# A nanobody against urease subunit gamma

The target is urease subunit gamma.

Target sequence: MHLTVREEERIQLWAAAEMARRRLEKGVKLNYPEAIAVISDEILERAREGVIPMLTDMMEYGATILKREHVMVGVPDMLTILQVEALFPDGTKLVTVMNPIRD

Starting nanobody: EVQLVESGGGLVQPGGSLTLSCAASGSTSSIRNVAWYRQAPGKKRELVAGIDSDDLTYYMDSVKGRFTISRDNAKNSVYLQMNSLRAEDTAVYYCAAGNRRFPHRYNYWGQGTLVTVSS

A model of the two together, with the target as the first chain:
């Protein structure tokens, strides 16, 4: 199989997110990179599926994915901004989520 | 396994109201997240609103202020109150539920209920 660099990065992100989600199912709190992976993967998938076609809706949705109880102490305060380029039905857009882990 | 059954769809005039119900049966204690999706003729399915196990709700801008999602755990049901309906709300509405801790995965889907908004 011959993949571009971006395709390889997307698969690596998916794998990191899937490992993190399995840890969450077992009650393990996520560290900083794991939280980023889960939120980023969710945003990328919803955009690719087209189920959240508007950027402003995706920015709000991105803050609903993880709560403080899902992550290790300090992670919400470290993750003040998350940015990801996502492919929407009408093109690639930069999704910016401010303070994505809220109470 | 979880089974989801939607009800409450129908024909309504613009400005009218409908309440959709999503009744869950089976292993319902494993449900963490419920969302409503809709698919209009010739369009892709889109997210409308969702609710998690802590009653945190979210809405797409197109329905915010007009639709309200709520949950009744005693009846294992989730509701979508739709007010001020418009022609563009015409679609088949599906409820979806996930048994993961997060609102981003939906393993179970209902068969859908048709909402038609027309004069």
């Amino acid at each position: 199989m011959h993949l571009t660099v971006r395709e390889e990065e997307r698969i690596q992100l998916w794998a990191a997110a899937e490992m993190a989600r399995r840890r969450l199912e077992k009650g393990v709190k996520l560290n900083y990179p794991e939280a980023i992976a889960v939120i980023s993967d969710e945003i990328l998938e919803r955009a690719r599926e087209g189920v959240i076609p508007m950027l402003t809706d995706m920015m709000e949705y991105g803050a609903t994915i993880l709560k403080r109880e899902h992550v290790m102490v300090g992670v919400p305060d470290m993750l003040t901004i998350l940015q990801v380029e996502a492919l929407f039905p009408d093109g690639t857009k930069l999704v910016t989520v401010m303070n994505p882990i809220r109470d | 396994e979880v089974q989801l059954v939607e009800s409450g769809g129908g024909l309504v005039q613009p400005g009218g109201s409908l309440t959709l119900s999503c009744a869950a049966s089976g292993s319902t204690s494993s449900i963490r997240n419920v969302a409503w999706y809709r698919q209009a003729p010739g369009k892709k399915r889109e997210l409308v609103a969702g609710i998690d196990s802590d009653d945190l709700t979210y809405y797409m801008d197109s329905v915010k202020g007009r639709f309200t999602i709520s949950r009744d755990n005693a009846k294992n049901s989730v509701y979508l109150q739709m007010n001020s309906l418009r022609a563009e709300d015409t679609a088949v509405y599906y409820c979806a539920a996930g048994n993961r801790r997060f609102p981003h995965r939906y393993n179970y889907w209902g068969q859908g209920t048709l909402v038609t908004v027309s004069s």

All structures and binding changes here come from a computational model, and none has been measured.

## The CDR2 and CDR3 loops

Problem 1. Would Tyr58Leu (numbering runs sequentially along each chain) make the binder hold the target any differently from the starting design?

Solution. Yes, more strongly, the model predicts. In CDR2, Tyr58 lies against target Tyr61 and Thr64. Leucine keeps both and adds target Glu60, so a branched side chain may fit this helix better than a ring. This variant becomes the current lead.

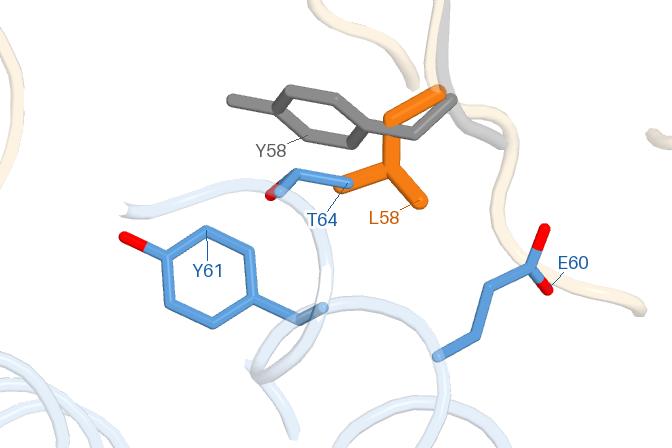
Tyr58Leu, with the old side chain gray, the new one orange, and target Glu60, Tyr61 and Thr64 blue. In every panel, a dashed line is a polar contact in that particular model; some don't hold up in repeat predictions, and the text doesn't count them.

Problem 2. Would you expect Arg100Ser with His104Thr to destabilise the complex?

Solution. No, it is predicted to be stabilised. In CDR3, position 100 gives up a salt bridge to target Glu25, while 104 trades a hydrogen bond to target Glu42 for contact with target Tyr61. Binder Phe102 gains target Val38 and Glu42, suggesting that the loop resettles. Both substitutions carry forward, with neither credited alone.

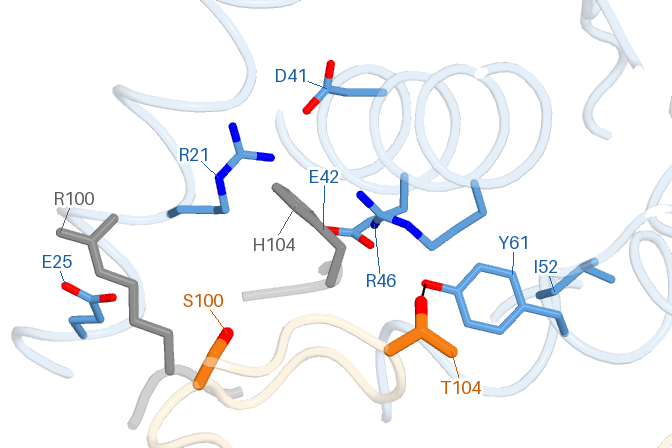
Arg100Ser and His104Thr, with target Glu25, Glu42 and Tyr61.

Problem 3. Can I order a variant with Asp54Ser, Phe102Met and Arg105Tyr without worrying about losing binding?

Solution. No, predicted binding drops sharply. The trial removes a CDR2 salt bridge to target Lys67, a CDR3 ring nestled among target Leu24, Val38 and Ile65, and a positive charge near target Arg21. The model cannot place the variant reliably, so the cause stays open.

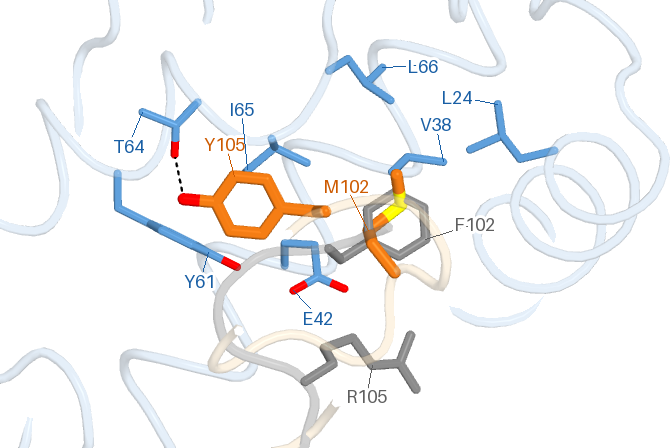
Phe102Met and Arg105Tyr, with target Leu24, Val38, Glu42 and Ile65.

Problem 4. Does Phe102Gln reduce the binder's affinity?

Solution. No, it raises the computed affinity. Glutamine gives up the ring's contacts with target Arg21, Leu24 and Val38, but stays against target Ile65 and hydrogen-bonds to target Glu42. An amide plausibly suits this partly charged patch because it offers the carboxylate a partner. Gln102 joins the current lead.

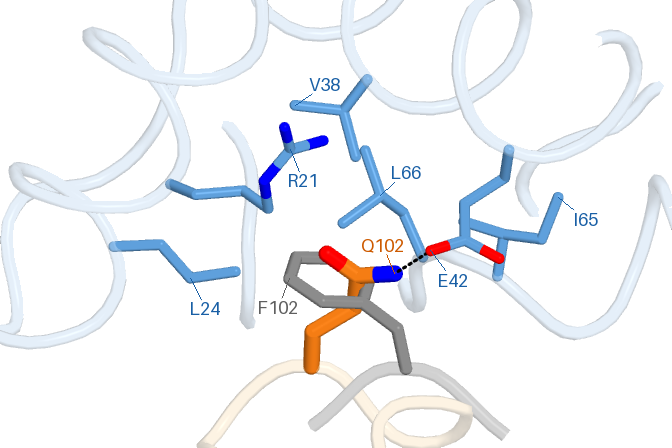
Phe102Gln, with target Leu24, Val38, Glu42 and Ile65.

Problem 5. I need a binder at least as good as the current lead. Does combining Asp54Arg, Arg101Lys and Pro103Gly clear that bar?

Solution. No, it is predicted to fall far short. No dependable complex emerges, and each substitution could contribute. Arg54 reverses a charge paired with target Lys67, Lys101 replaces an arginine resting on target Leu24 and Glu25, and Gly103 removes a rigid ring beside target His70.

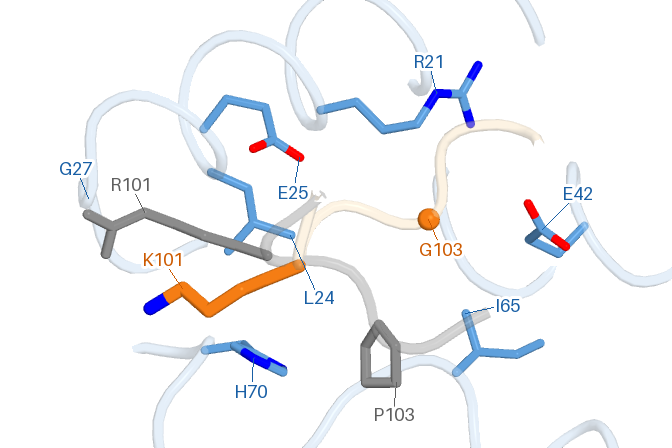
Arg101Lys and Pro103Gly laid onto the earlier pose, with target Leu24, Glu25 and His70.

Problem 6. With Leu58Asn, is binding tightened or loosened?

Solution. Greatly loosened, by the look of the prediction. Leu58 covers target Glu60, Tyr61 and Thr64, whereas the asparagine variant finds no convincing placement. The two side chains are similar in size, so the likely problem is the loss of nonpolar surface. Leucine stays.

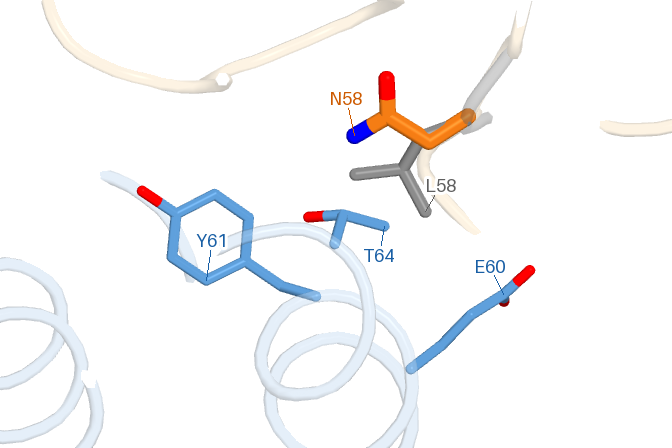
Leu58Asn laid onto the earlier pose, with target Glu60, Tyr61 and Thr64.

Problem 7. Would Tyr59Leu with Asn99Tyr bind any differently from the current lead?

Solution. Yes, far more weakly in the model. Before and after, binder position 59 only grazes target Glu60 and position 99 has no lasting partner, so their own contacts do not explain it. The effect may be indirect, since binder Ser100 and Arg101 lose hydrogen bonds to target Glu25.

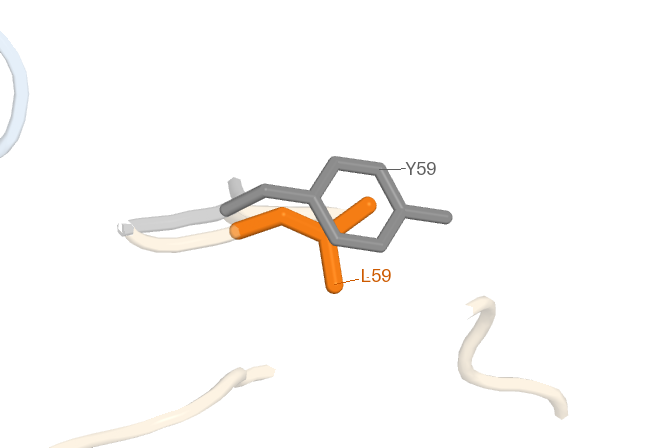
Tyr59Leu, with no target residue near enough to draw.

Problem 8. Would you expect Leu56Lys, Tyr59His and Thr104His together to destabilise the complex?

Solution. No, the modelled complex is stabilised. Binder positions 56 and 59 remain at the fringe of the interface. At 104, histidine lies against target Tyr61 and Thr64 as threonine does, but hydrogen-bonds to Thr64 instead of Tyr61. That may help, though the trial does not isolate it. All three enter the current lead.

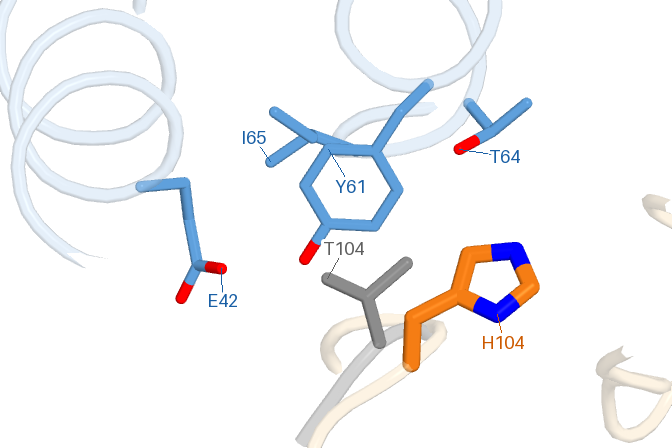
Thr104His, with target Glu42, Tyr61, Thr64 and Ile65.

## CDR3 against the target's helices

Problem 9. Can I order His104Ile without worrying about losing binding?

Solution. No, binding is expected to drop. Isoleucine cannot make the side-chain hydrogen bond to target Thr64 and moves toward target Glu42 and Ile65. Binder Ser100 and Arg101 also lose hydrogen bonds to target Glu25, suggesting that histidine helps position the whole loop.

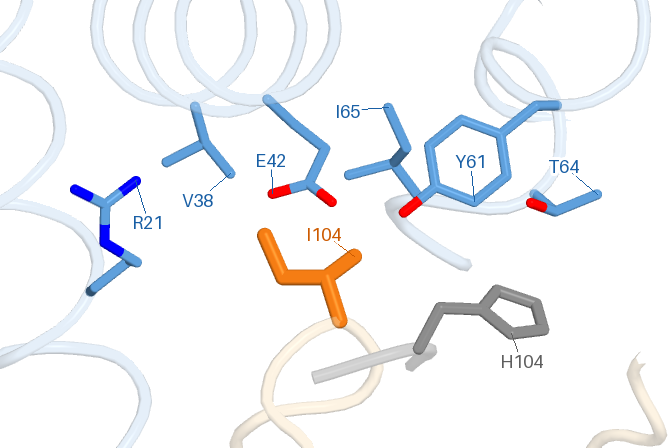
His104Ile, with target Glu42, Tyr61, Thr64 and Ile65.

Problem 10. Do Gln102Ile, Pro103Asn and His104Phe together reduce affinity?

Solution. Yes, they reduce predicted affinity. Ile102 and Phe104 keep most of the packing but forfeit hydrogen bonds to target Glu42 and Thr64. Asn103 gains bonds to the target backbone at Thr64 and Ile65, which apparently do not compensate. The individual effects cannot be separated.

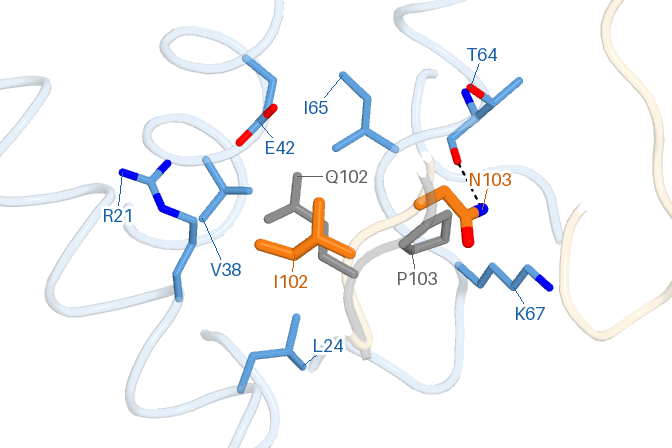
Gln102Ile and Pro103Asn, with target Glu42, Thr64 and Ile65.

Problem 11. I need to match the current lead at least. Does Pro103Leu clear that bar?

Solution. No, it falls short in the prediction. Proline sits against target Ile65 and His70, while leucine meets target Lys67 instead, and binder Gln102 loses its packing against target Glu42. Proline's constrained backbone may hold its neighbours in a useful shape.

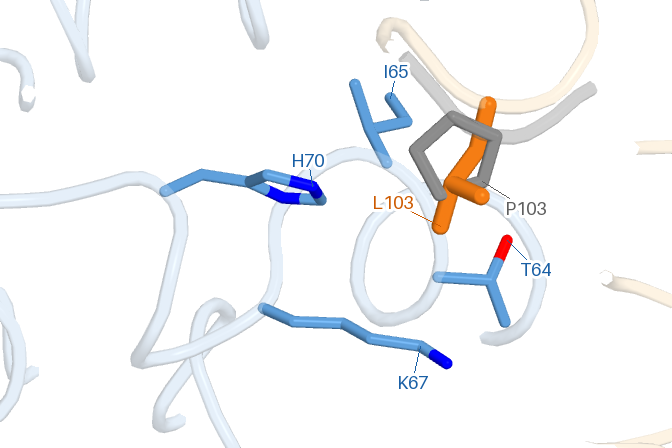
Pro103Leu, with target Ile65, Lys67 and His70.

Problem 12. With Arg105Gln, is binding tightened or loosened?

Solution. Much loosened, according to the model. Binder Arg105 sits near the like charges of target Arg21 and Arg46, but it also forms a salt bridge with target Glu42. Glutamine only brushes that glutamate, and binder Gln102 loses its hold on it too. The salt bridge seems worth more than any relief from repulsion.

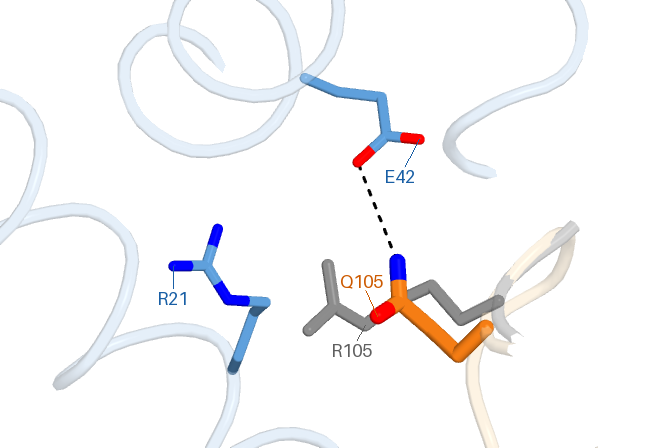
Arg105Gln, with target Arg21 and Glu42.

Problem 13. Would Arg105Met bind any differently from the current lead?

Solution. Yes, it is predicted to bind far more weakly. Methionine offers a long, flexible side chain but no charge to pair with target Glu42. There is no trustworthy structure to inspect, but length alone appears insufficient here.

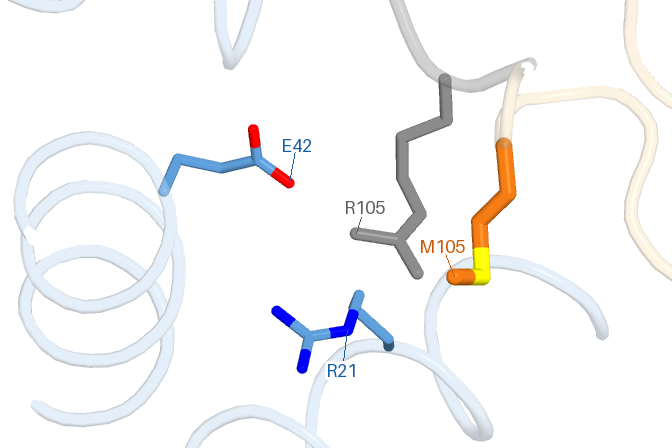
Arg105Met laid onto the earlier pose, with target Arg21 and Glu42.

## The surface around target Tyr61 and Thr64

Problem 14. Would you expect Leu58Phe, Pro103Asn and His104Ile together to destabilise the complex?

Solution. Yes, the computed complex is strongly destabilised. The binder docks differently: Phe58 meets target Ile52 and Asp57, while Asn103 and Ile104 move to target Leu55, Lys93 and their surroundings. New hydrogen bonds form there, but they seem a poor exchange for the original arrangement.

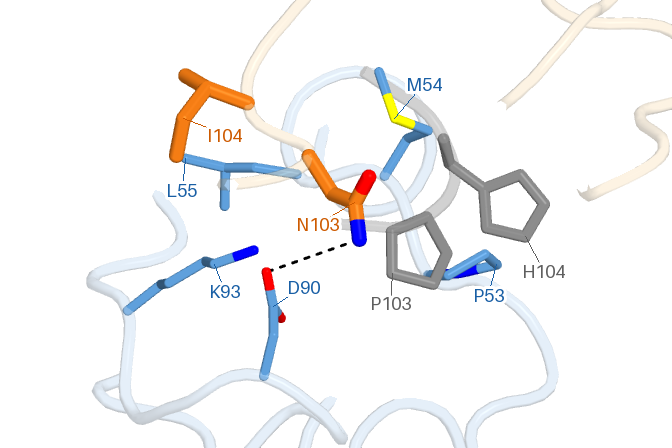
Pro103Asn and His104Ile, with the old binder laid onto the new pose beside target Met54, Leu55, Asp90 and Lys93.

Problem 15. Can I order Leu58Tyr with His104Ile and count on keeping binding?

Solution. No, expected binding drops steeply. Tyr58 touches target Thr64 in place of Glu60, and Ile104 again lacks the hydrogen bond to Thr64. A new salt bridge from binder Arg32 to target Glu69 does not rescue it. His104Ile alone costs less, so tyrosine probably adds to the loss, in keeping with the first trial.

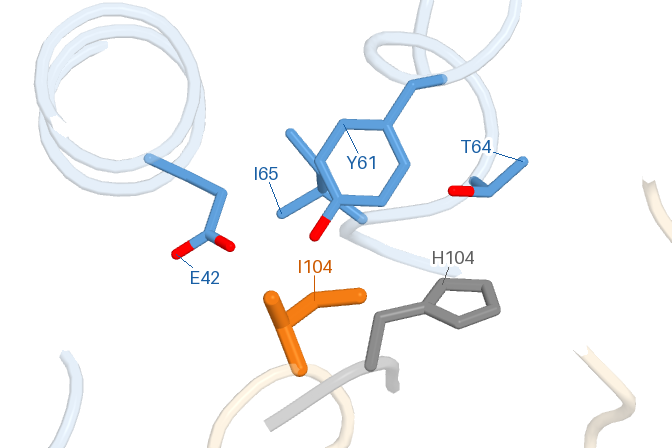
His104Ile, with target Glu42, Tyr61, Thr64 and Ile65.

Problem 16. Does His104Leu reduce the binder's affinity?

Solution. Yes, it greatly reduces modelled affinity. Leucine leans on target Tyr61 and Ile65 but leaves Thr64, and binder Arg101 loses hydrogen bonds to target Glu25 and His70. Nonpolar packing again seems unable to replace histidine, although the contacts do not establish why leucine fares worse than isoleucine.

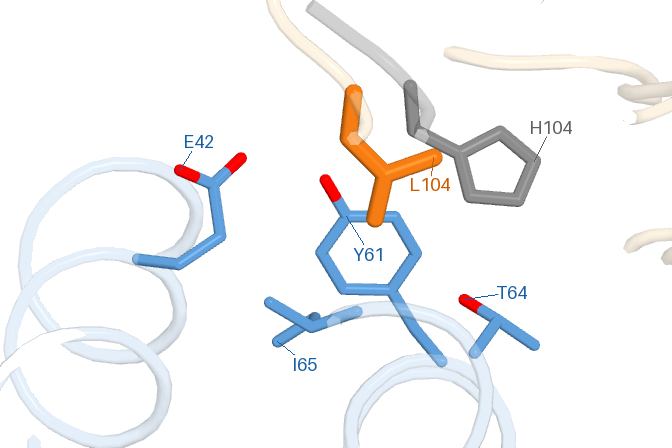
His104Leu, with target Tyr61, Thr64 and Ile65.

Problem 17. I need something no weaker than the current lead. Does Leu58Tyr with His104Phe qualify?

Solution. No, the prediction puts it far below. Tyr58 again misses target Glu60, and Phe104 only skims target Glu42, Tyr61 and Ile65. Binder Ser100 and Arg101 lose hydrogen bonds to target Glu25. A ring without polar atoms may be inadequate at 104, though tyrosine could share the blame.

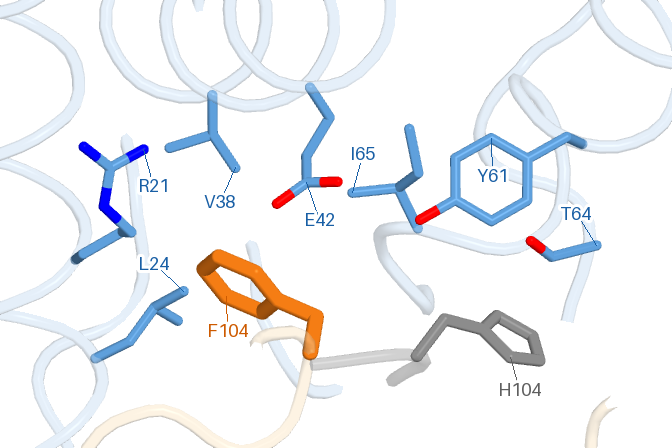
His104Phe, with target Glu42, Tyr61, Thr64 and Ile65.

## The charges at target Glu42 and Lys67

Problem 18. With Arg105Ser, is binding tightened or loosened?

Solution. Loosened a great deal, as computed. Serine makes no lasting contact, the binder shifts, and target Glu42 loses both its salt bridge and its hydrogen bond from binder Gln102. As with glutamine and methionine, the missing positive charge is a likely cause.

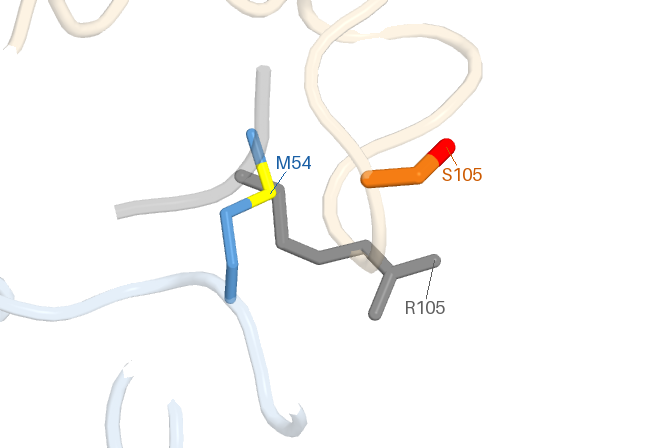
Arg105Ser, with the old binder laid onto the new pose beside target Met54.

Problem 19. Would Asp52Ser bind any differently from the current lead?

Solution. Yes, far more weakly, the model suggests. Asp52 in CDR2 forms a salt bridge with target Lys67, which neutral serine cannot do, and the variant has no well-defined docking position. Binder Asp54 pairs with the same lysine but apparently is not enough alone. The current lead stands.

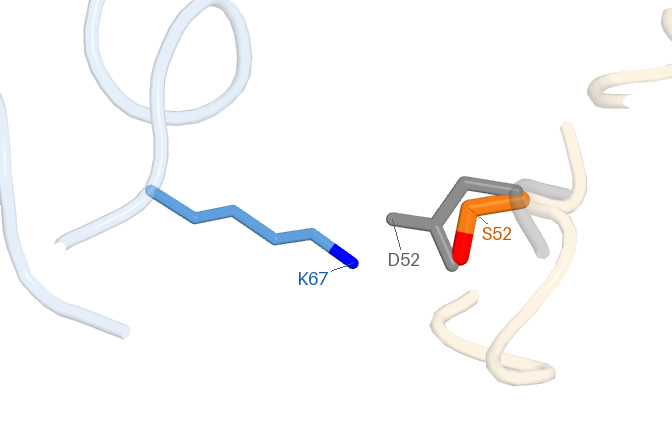
Asp52Ser laid onto the earlier pose, with target Lys67.

## The whole interface

The best design comes from trial 8 and is predicted to bind far better than the start. It carries Leu56Lys, Tyr58Leu, Tyr59His, Arg100Ser and Phe102Gln, with position 104 back at its original histidine.

Final nanobody: EVQLVESGGGLVQPGGSLTLSCAASGSTSSIRNVAWYRQAPGKKRELVAGIDSDDKTLHMDSVKGRFTISRDNAKNSVYLQMNSLRAEDTAVYYCAAGNSRQPHRYNYWGQGTLVTVSS

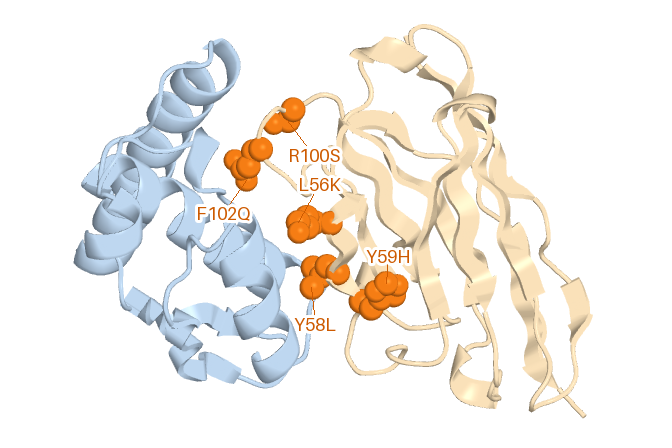
The final complex, with the target pale blue, the binder pale orange, and side chains that differ from the start as orange spheres.

In CDR2, the predictions favor leucine at 58 against target Glu60 and Tyr61, and an acidic residue at 52 facing target Lys67. Binder Asp54 shares that lysine, but is changed only alongside other positions. The framework adds contacts that no substitution probes, including binder Leu47 with target Val51 and binder Asp61 with target Thr56.

In CDR3, they favor polar side chains with specific partners: Gln102 and a positive Arg105 for target Glu42, and His104 for target Thr64. Binder Pro103 is preferred against target Ile65 and His70. Hydrogen bonds from binder Ser100 and Arg101 to target Glu25 also look worth preserving, since several poorer variants lose them.

The predictions argue against asparagine or tyrosine at binder position 58, purely nonpolar side chains at 104, and removing the charge at 52 or 105. On this target, a nearby like charge is a weak reason to replace a residue that also makes a salt bridge.